The target is a BolA family transcriptional regulator from Pseudomonadota. Its binding site combines a beta strand, whose backbone is available for pairing, with an adjoining loop and a helical surface bearing both charged and hydrophobic side chains.

Target sequence: MTDLSLAQQMHQTLAQRLVPTSLEVLDESAAHAGHAGANGTGFGTHFRVRISSPLFTGKPRVAQHRLVYDSLQEFIDQGVHALAIEVL

The starting design is a minibinder of 65 residues: MKTVDADFDREKMSKKEIKKEIRRTAKEAKKKGVRVRYIFFKGNNETLINLDAAEEVIKDFENLQ

Predicted starting complex, target first:
């Protein structure tokens, strides 16, 4: 049984699909669940991806972000609510 | 279920215009039975919000800066 966190699964998927030179996936869900002690927060709802990849070379920004979104579509379908992308 | 993208240029539209368009988009999507990925861009920064309720989308949108 594999017990990877959602952020780790997203990182693994991006590493496989986009062969990045730099990649960081940050789970920001706690910052969006409200202040300390708030309840009702979903795990893995808000993420930030910081990424550089040779696959982005020669592509406009929209195409670069589209590669990230398309690579993570199954996670978005599973409940990732917000995804901020920083192309390095 | 089909998912469609809705793009919002934060440099061309005011916050008020974007909120109005989010509500219109969510109402239309519910009527058609499709889900919407809300994409907000400003210069080189882009954020996707994937929520069904317009007011939840607006809440996250308002926290984008």

All structures and binding effects described here are computed predictions, not measurements.

At the start, the binder's third strand runs alongside the target's strand. Binder Glu46, Leu48 and, just past the strand, Asn50 make backbone hydrogen bonds with target Ile85, Leu83 and His81, respectively. Each trial alters the best design so far, called the incumbent, and is compared with it.

## Trial 1: Position 46

With serine in place of Glu46, on the binder's third strand, the modelled interaction gets much stronger. Serine keeps the hydrogen bonds to target His65 and Tyr69, and trades packing against Tyr69 for a backbone hydrogen bond to it. Elsewhere, binder Phe41 meets target Val62, binder Asp5 touches target Arg66, and binder Arg37 forms a salt bridge with target Asp70. The shorter side chain probably lets the surfaces settle closer together. This variant becomes the incumbent.

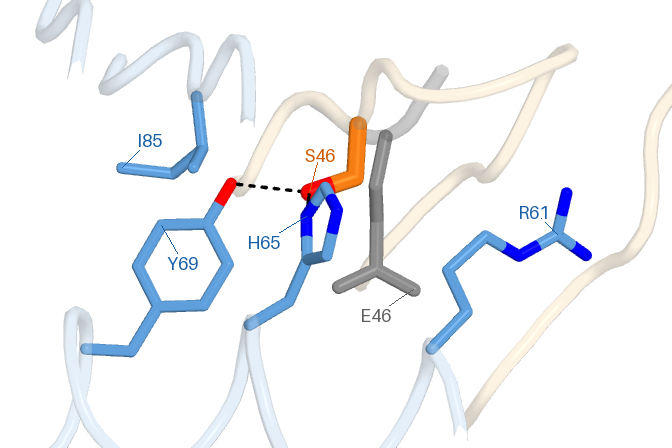
Serine (orange) in place of binder Glu46 (gray), with target Arg61, His65, Tyr69 and Ile85 in blue. These views use one predicted model apiece and draw its polar contacts as dashes; some don't hold up in repeat predictions, and the text doesn't count them.

## Trial 2: Positions 7 and 60

Glutamate in place of both Asp7 and Asp60 is predicted to strengthen binding. On the first strand, binder Glu7 preserves a salt bridge with target Arg66. On the second helix, binder Glu60 hydrogen-bonds to target His46, where the incumbent's aspartate has no lasting contact. Binder Thr47 also gains contact with target Ala84, while a few other contacts lapse. Longer reach may explain the gain, though neither swap is tested alone. Both are carried forward.

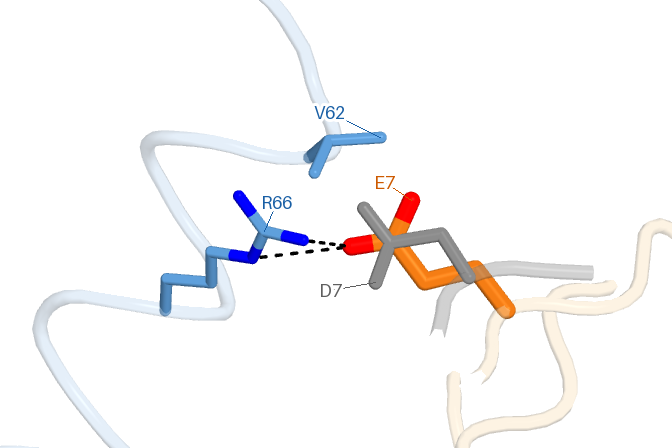
Glutamate in place of binder Asp7, with target Val62 and Arg66.

## Trial 3: Position 41

Leucine in place of Phe41, on the second strand, is expected to hurt binding. The phenylalanine ring lies against target Arg61, Val62 and His65, whereas leucine reaches only Val62. Hydrophobicity alone seems insufficient here, since a broad ring covers more of the helix. Phe41 stays.

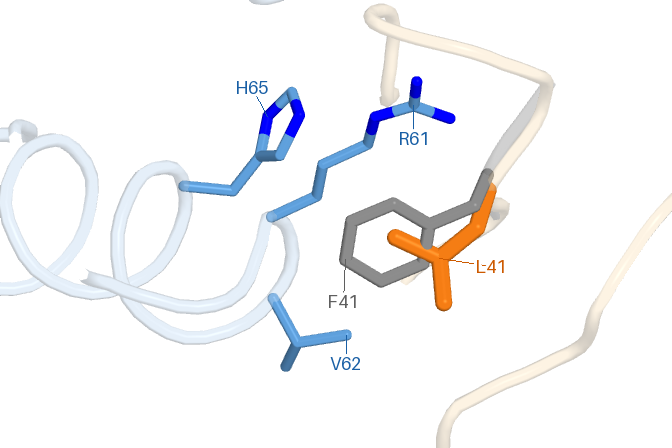
Leucine in place of binder Phe41, with target Arg61, Val62 and His65.

## Trial 4: Position 44

Aspartate in place of Asn44 leaves predicted binding about the same. Either loop residue uses its backbone to hydrogen-bond with target His65 and Val87, which may be why adding a charge to the side chain matters little. The incumbent is kept.

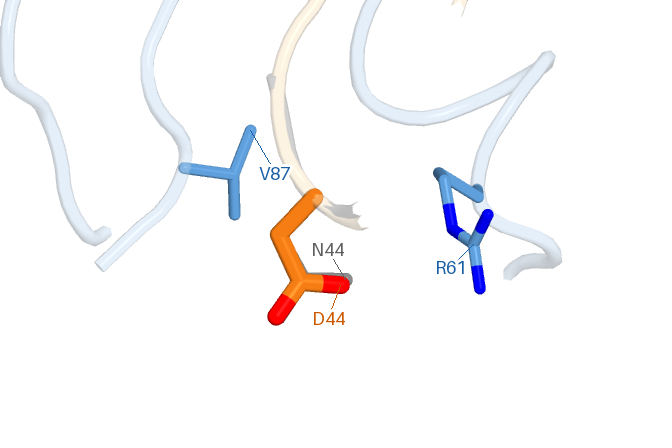
Aspartate in place of binder Asn44, with target Arg61 and Val87.

## Trial 5: Position 47

The swap to asparagine in place of Thr47, on the third strand, makes little difference to the modelled interaction. Both side chains rest against target Ala84, so this contact does not appear to need threonine's branched shape. The swap is not retained.

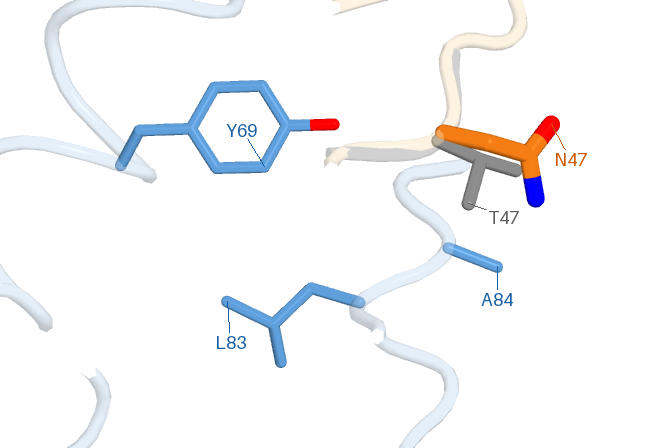
Asparagine in place of binder Thr47, with target Tyr69, Leu83 and Ala84.

## Trial 6: Positions 39 and 46

Valine in place of Ile39, together with threonine in place of Ser46, is predicted to weaken binding. Valine still touches target Tyr69 from the second strand, but threonine loses serine's hydrogen bond to that residue. Packing against target Arg61, Ala84 and Glu86 also falls away. Threonine's extra methyl group may disturb the close fit of the strands, although the smaller valine could contribute. Neither is kept.

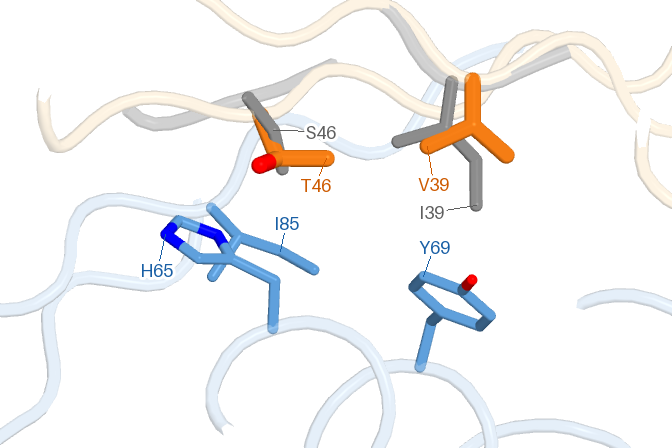
Threonine and valine in place of binder Ser46 and Ile39, with target His65, Tyr69 and Ile85.

## Trial 7: Positions 45 and 48

With leucine in place of Asn45 and phenylalanine in place of Leu48, both on the third strand, the modelled interaction gets weaker. Position 45 still contacts target Glu86. The new ring keeps touching target Tyr69 but leaves Ile76 for His65, Arg66 and Ile85, and the backbone hydrogen bond to Tyr69 disappears. Binder Arg37 also ends up near target Arg66, where like charges may repel. Touching more residues need not mean a better fit, and the incumbent stands.

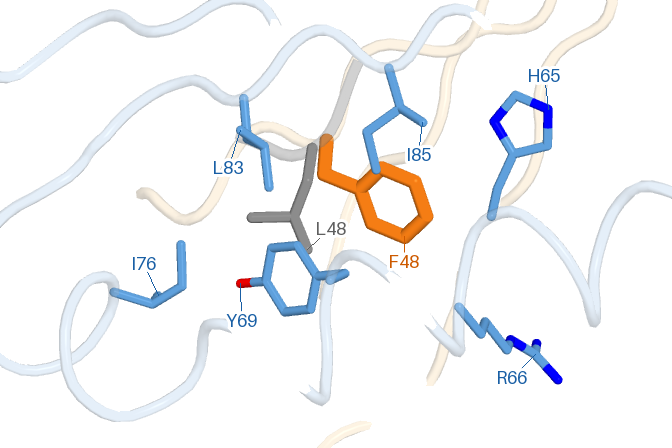
Phenylalanine in place of binder Leu48, with target His65, Arg66, Tyr69, Ile76, Leu83 and Ile85.

## Trial 8: Position 7

Phenylalanine in place of Glu7 is expected neither to help nor to hurt. The salt bridge with target Arg66 gives way to packing against target Val62 and Arg66. Arginine offers a hydrocarbon stem as well as a charge, so one kind of contact plausibly compensates for the other. Glu7 remains.

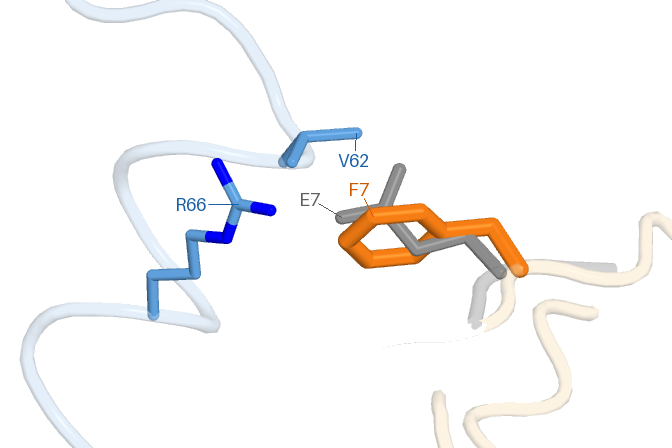
Phenylalanine in place of binder Glu7, with target Val62 and Arg66.

## Trial 9: Positions 41 and 46

Tryptophan in place of Phe41 and tyrosine in place of Ser46 are together predicted to weaken binding greatly. Tryptophan touches the same target residues as phenylalanine. Tyrosine presses against target His65, Tyr69 and Ile85 but lacks the hydrogen bond to His65, and binder Leu48 loses its backbone bond to target Tyr69. Crowding at position 46 is a likely cause, though tryptophan's share is unknown. Both swaps are dropped.

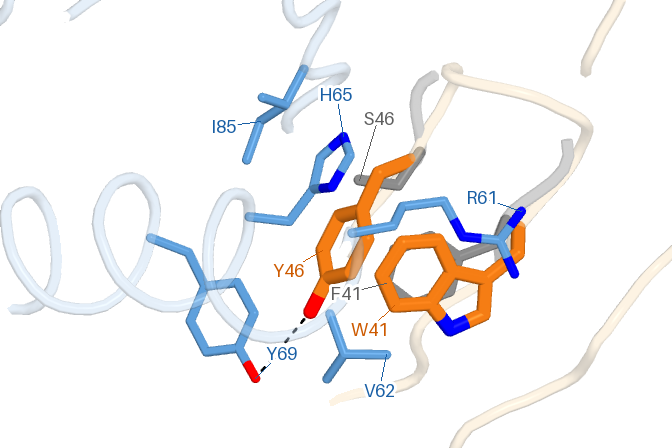
Tyrosine and tryptophan in place of binder Ser46 and Phe41, with target Arg61, Val62, His65, Tyr69 and Ile85.

## Trial 10: Positions 48 and 50

With tryptophan in place of Leu48 and serine in place of Asn50, the modelled interaction is essentially unchanged. Tryptophan spreads across target His65, Arg66, Tyr69 and Ile85. Both positions keep their backbone pairing but let go of target Ile76, and hydrogen bonds to target Tyr69 and Gln73 are lost. The large ring may offset these losses, so bulk at position 48 cannot simply be blamed for trial 7. The incumbent stays.

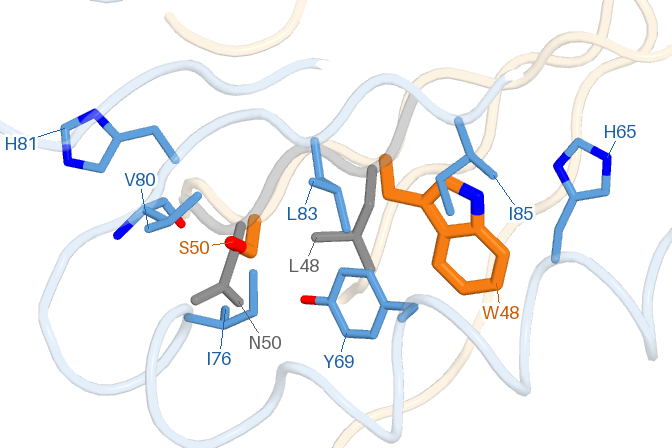
Tryptophan and serine in place of binder Leu48 and Asn50, with target residues including His65, Tyr69, Ile76 and His81.

## Trial 11: Positions 48 and 60

Aspartate in place of Leu48, combined with isoleucine in place of Glu60, is expected to hurt badly. Aspartate keeps the pairing with target Leu83 but loses contact with target Ile76 and the backbone bond to target Tyr69. Isoleucine only grazes target His46 and Ala82, and its side chain cannot hydrogen-bond. Putting a charge in hydrophobic surroundings and removing a polar partner could both be costly. Neither swap is carried forward.

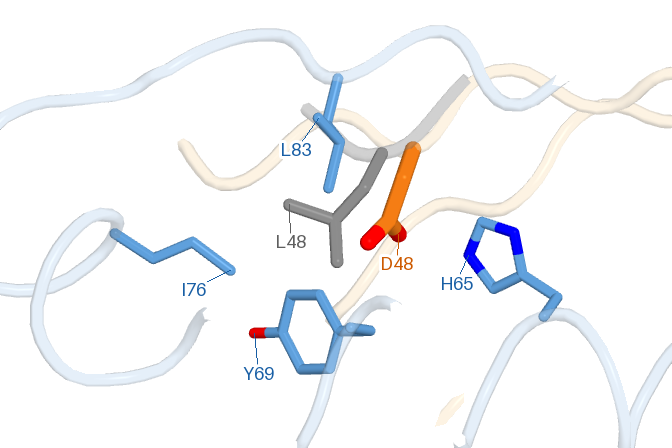
Aspartate in place of binder Leu48, with target His65, Tyr69, Ile76 and Leu83.

## Trial 12: Position 9

Tryptophan in place of Asp9, on the first strand, has no clear effect on predicted binding. A salt bridge with target Arg61 is exchanged for contact with target Val62, and binder Phe41 also parts from that arginine. Gains and losses appear to cancel, and Asp9 is kept.

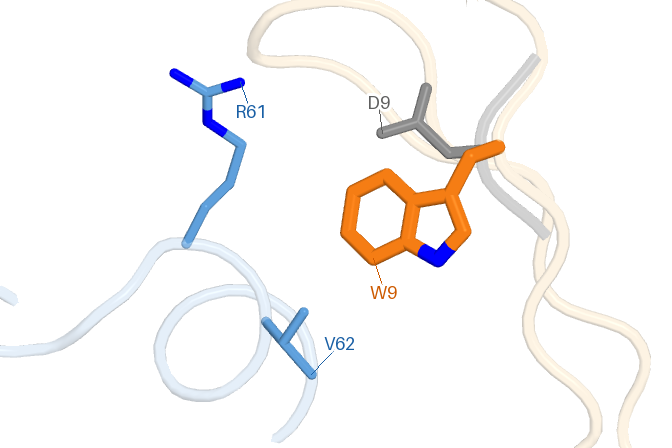
Tryptophan in place of binder Asp9, with target Arg61 and Val62.

## Trial 13: Position 37

With asparagine in place of Arg37, on the second strand, the modelled interaction holds about level. The hydrogen bond to target Gln73 survives, while the salt bridge with target Asp70 goes. That bridge seems to add little, as is common when water competes for charged groups. The incumbent retains Arg37.

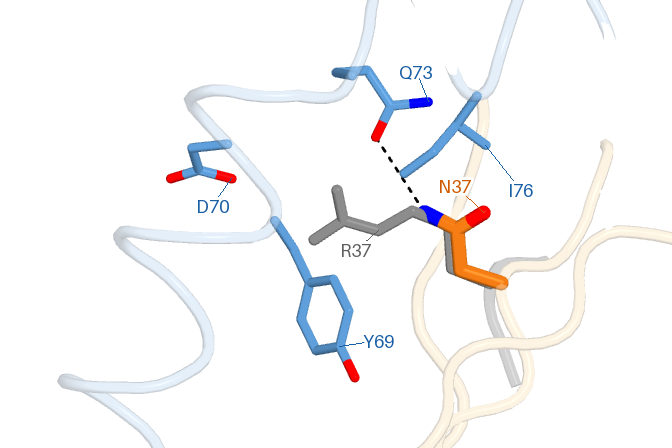
Asparagine in place of binder Arg37, with target Tyr69, Asp70, Gln73 and Ile76.

## Trial 14: Positions 43 and 48

Proline in place of both Gly43 and Leu48 is predicted to weaken binding sharply. In the incumbent, the backbone of loop residue Gly43 bonds to target Arg61, and binder Leu48 pairs with target Leu83. The variant cannot be placed reliably on the target, so its contacts are unknown. Proline lacks an amide hydrogen and restricts the backbone, which could disrupt the pairing, the loop or both. The swaps are discarded.

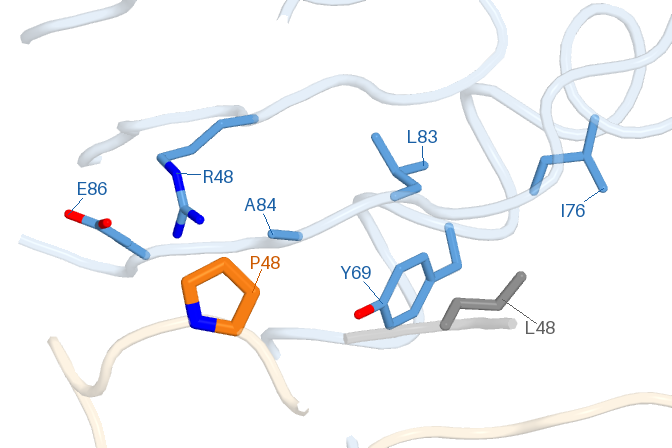
Proline in place of binder Leu48, laid onto the incumbent's pose, with target Arg48, Tyr69, Ile76, Leu83, Ala84 and Glu86.

## Trial 15: Positions 44 and 45

Isoleucine in place of Asn44 and tyrosine in place of Asn45 make the modelled interaction much weaker. The backbone bonds to target His65 and Val87 persist, and both new side chains touch target Glu86. Only the bond from binder Gly43 to target Arg61 is lost, which hardly explains so large an effect. The loop may be strained, since asparagine and aspartate adopt turn shapes that isoleucine resists. Both asparagines stay.

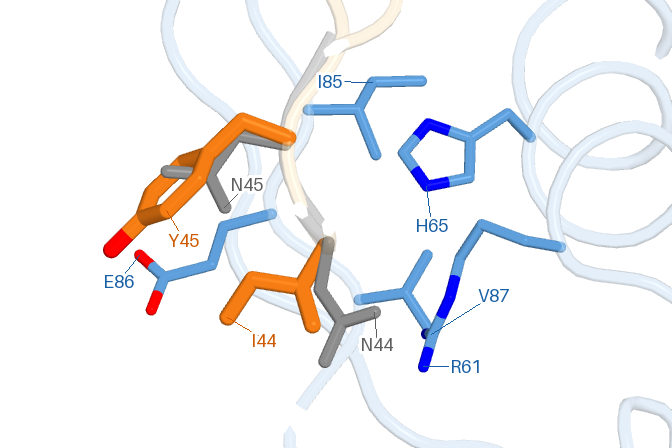
Isoleucine and tyrosine in place of binder Asn44 and Asn45, with target Arg61, His65, Ile85, Glu86 and Val87.

## Trial 16: Positions 46 and 50

Leucine in place of both Ser46 and Asn50 is expected to hurt a great deal. Binder Leu46 cannot make serine's hydrogen bonds to target His65 and Tyr69. Backbone pairing also fails between binder position 50 and target His81, and between binder Asn44 and target Val87. The paired segment seems to loosen at both ends, though the swaps' roles cannot be separated. The incumbent is unchanged.

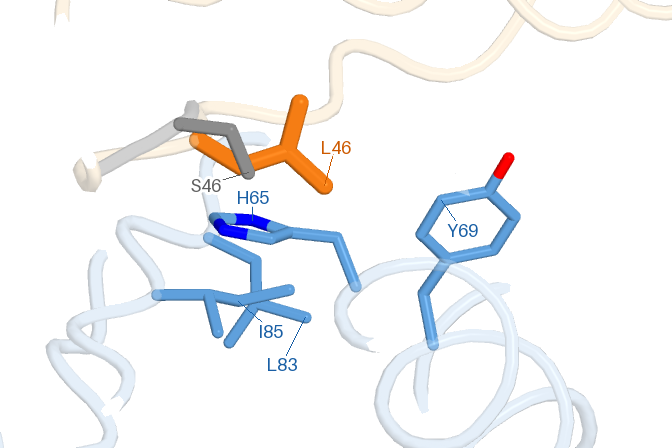
Leucine in place of binder Ser46, with target His65, Tyr69, Leu83 and Ile85.

## Trial 17: Position 5

Valine in place of Asp5, on the first strand, is predicted to strengthen binding. It gives up a salt bridge with target Arg66 and makes no lasting contact of its own. Binder Arg37 shifts from target Asp70 to Asp77 and Ile76, binder Ser46 regains its backbone bond to target Tyr69, and binder Phe41 leaves target Arg61. The benefit appears indirect, perhaps because valine favors strand geometry and steadies the sheet. The swap is kept.

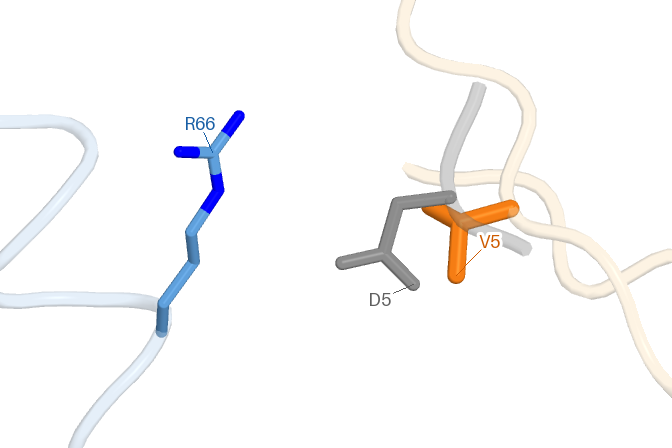
Valine in place of binder Asp5, with target Arg66.

## The resulting design and what the target wants

The best design overall comes from trial 17. It carries Val5, Glu7, Ser46 and Glu60, and is predicted to bind much more strongly than the start.

Final sequence: MKTVVAEFDREKMSKKEIKKEIRRTAKEAKKKGVRVRYIFFKGNNSTLINLDAAEEVIKEFENLQ

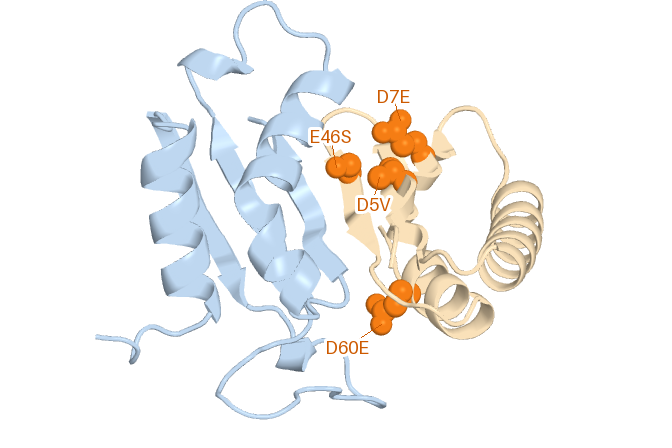
The whole final complex, with the target pale blue, the binder pale orange and side chains that differ from the start as orange spheres.

The predictions favor a binder that extends the target's sheet, with the backbone at binder positions 44, 46, 48 and 50 paired to target Val87, Ile85, Leu83 and His81. The clearest side-chain preferences are a small polar serine at 46, bonding to target His65 and Tyr69, and phenylalanine over leucine at 41, covering target Val62 and His65. Valine is also favored over aspartate at 5, even without a steady target contact.

Evidence from paired swaps is less certain. It points to a hydrophobic residue such as leucine at 48 against target Tyr69 and Ile76, a turn-compatible residue at 44, and glutamate at 60 reaching target His46. Binder positions 7, 9, 37 and 47 each tolerate a different side chain, and no salt bridge tested appears essential.

The predictions disfavor designs that put larger residues at 46, aspartate at 48, prolines in the pairing strand and its preceding loop, or bulky hydrophobic residues at 44 and 45 together. Above all, they favor side chains that let the two backbones pair closely while covering the neighboring target helix.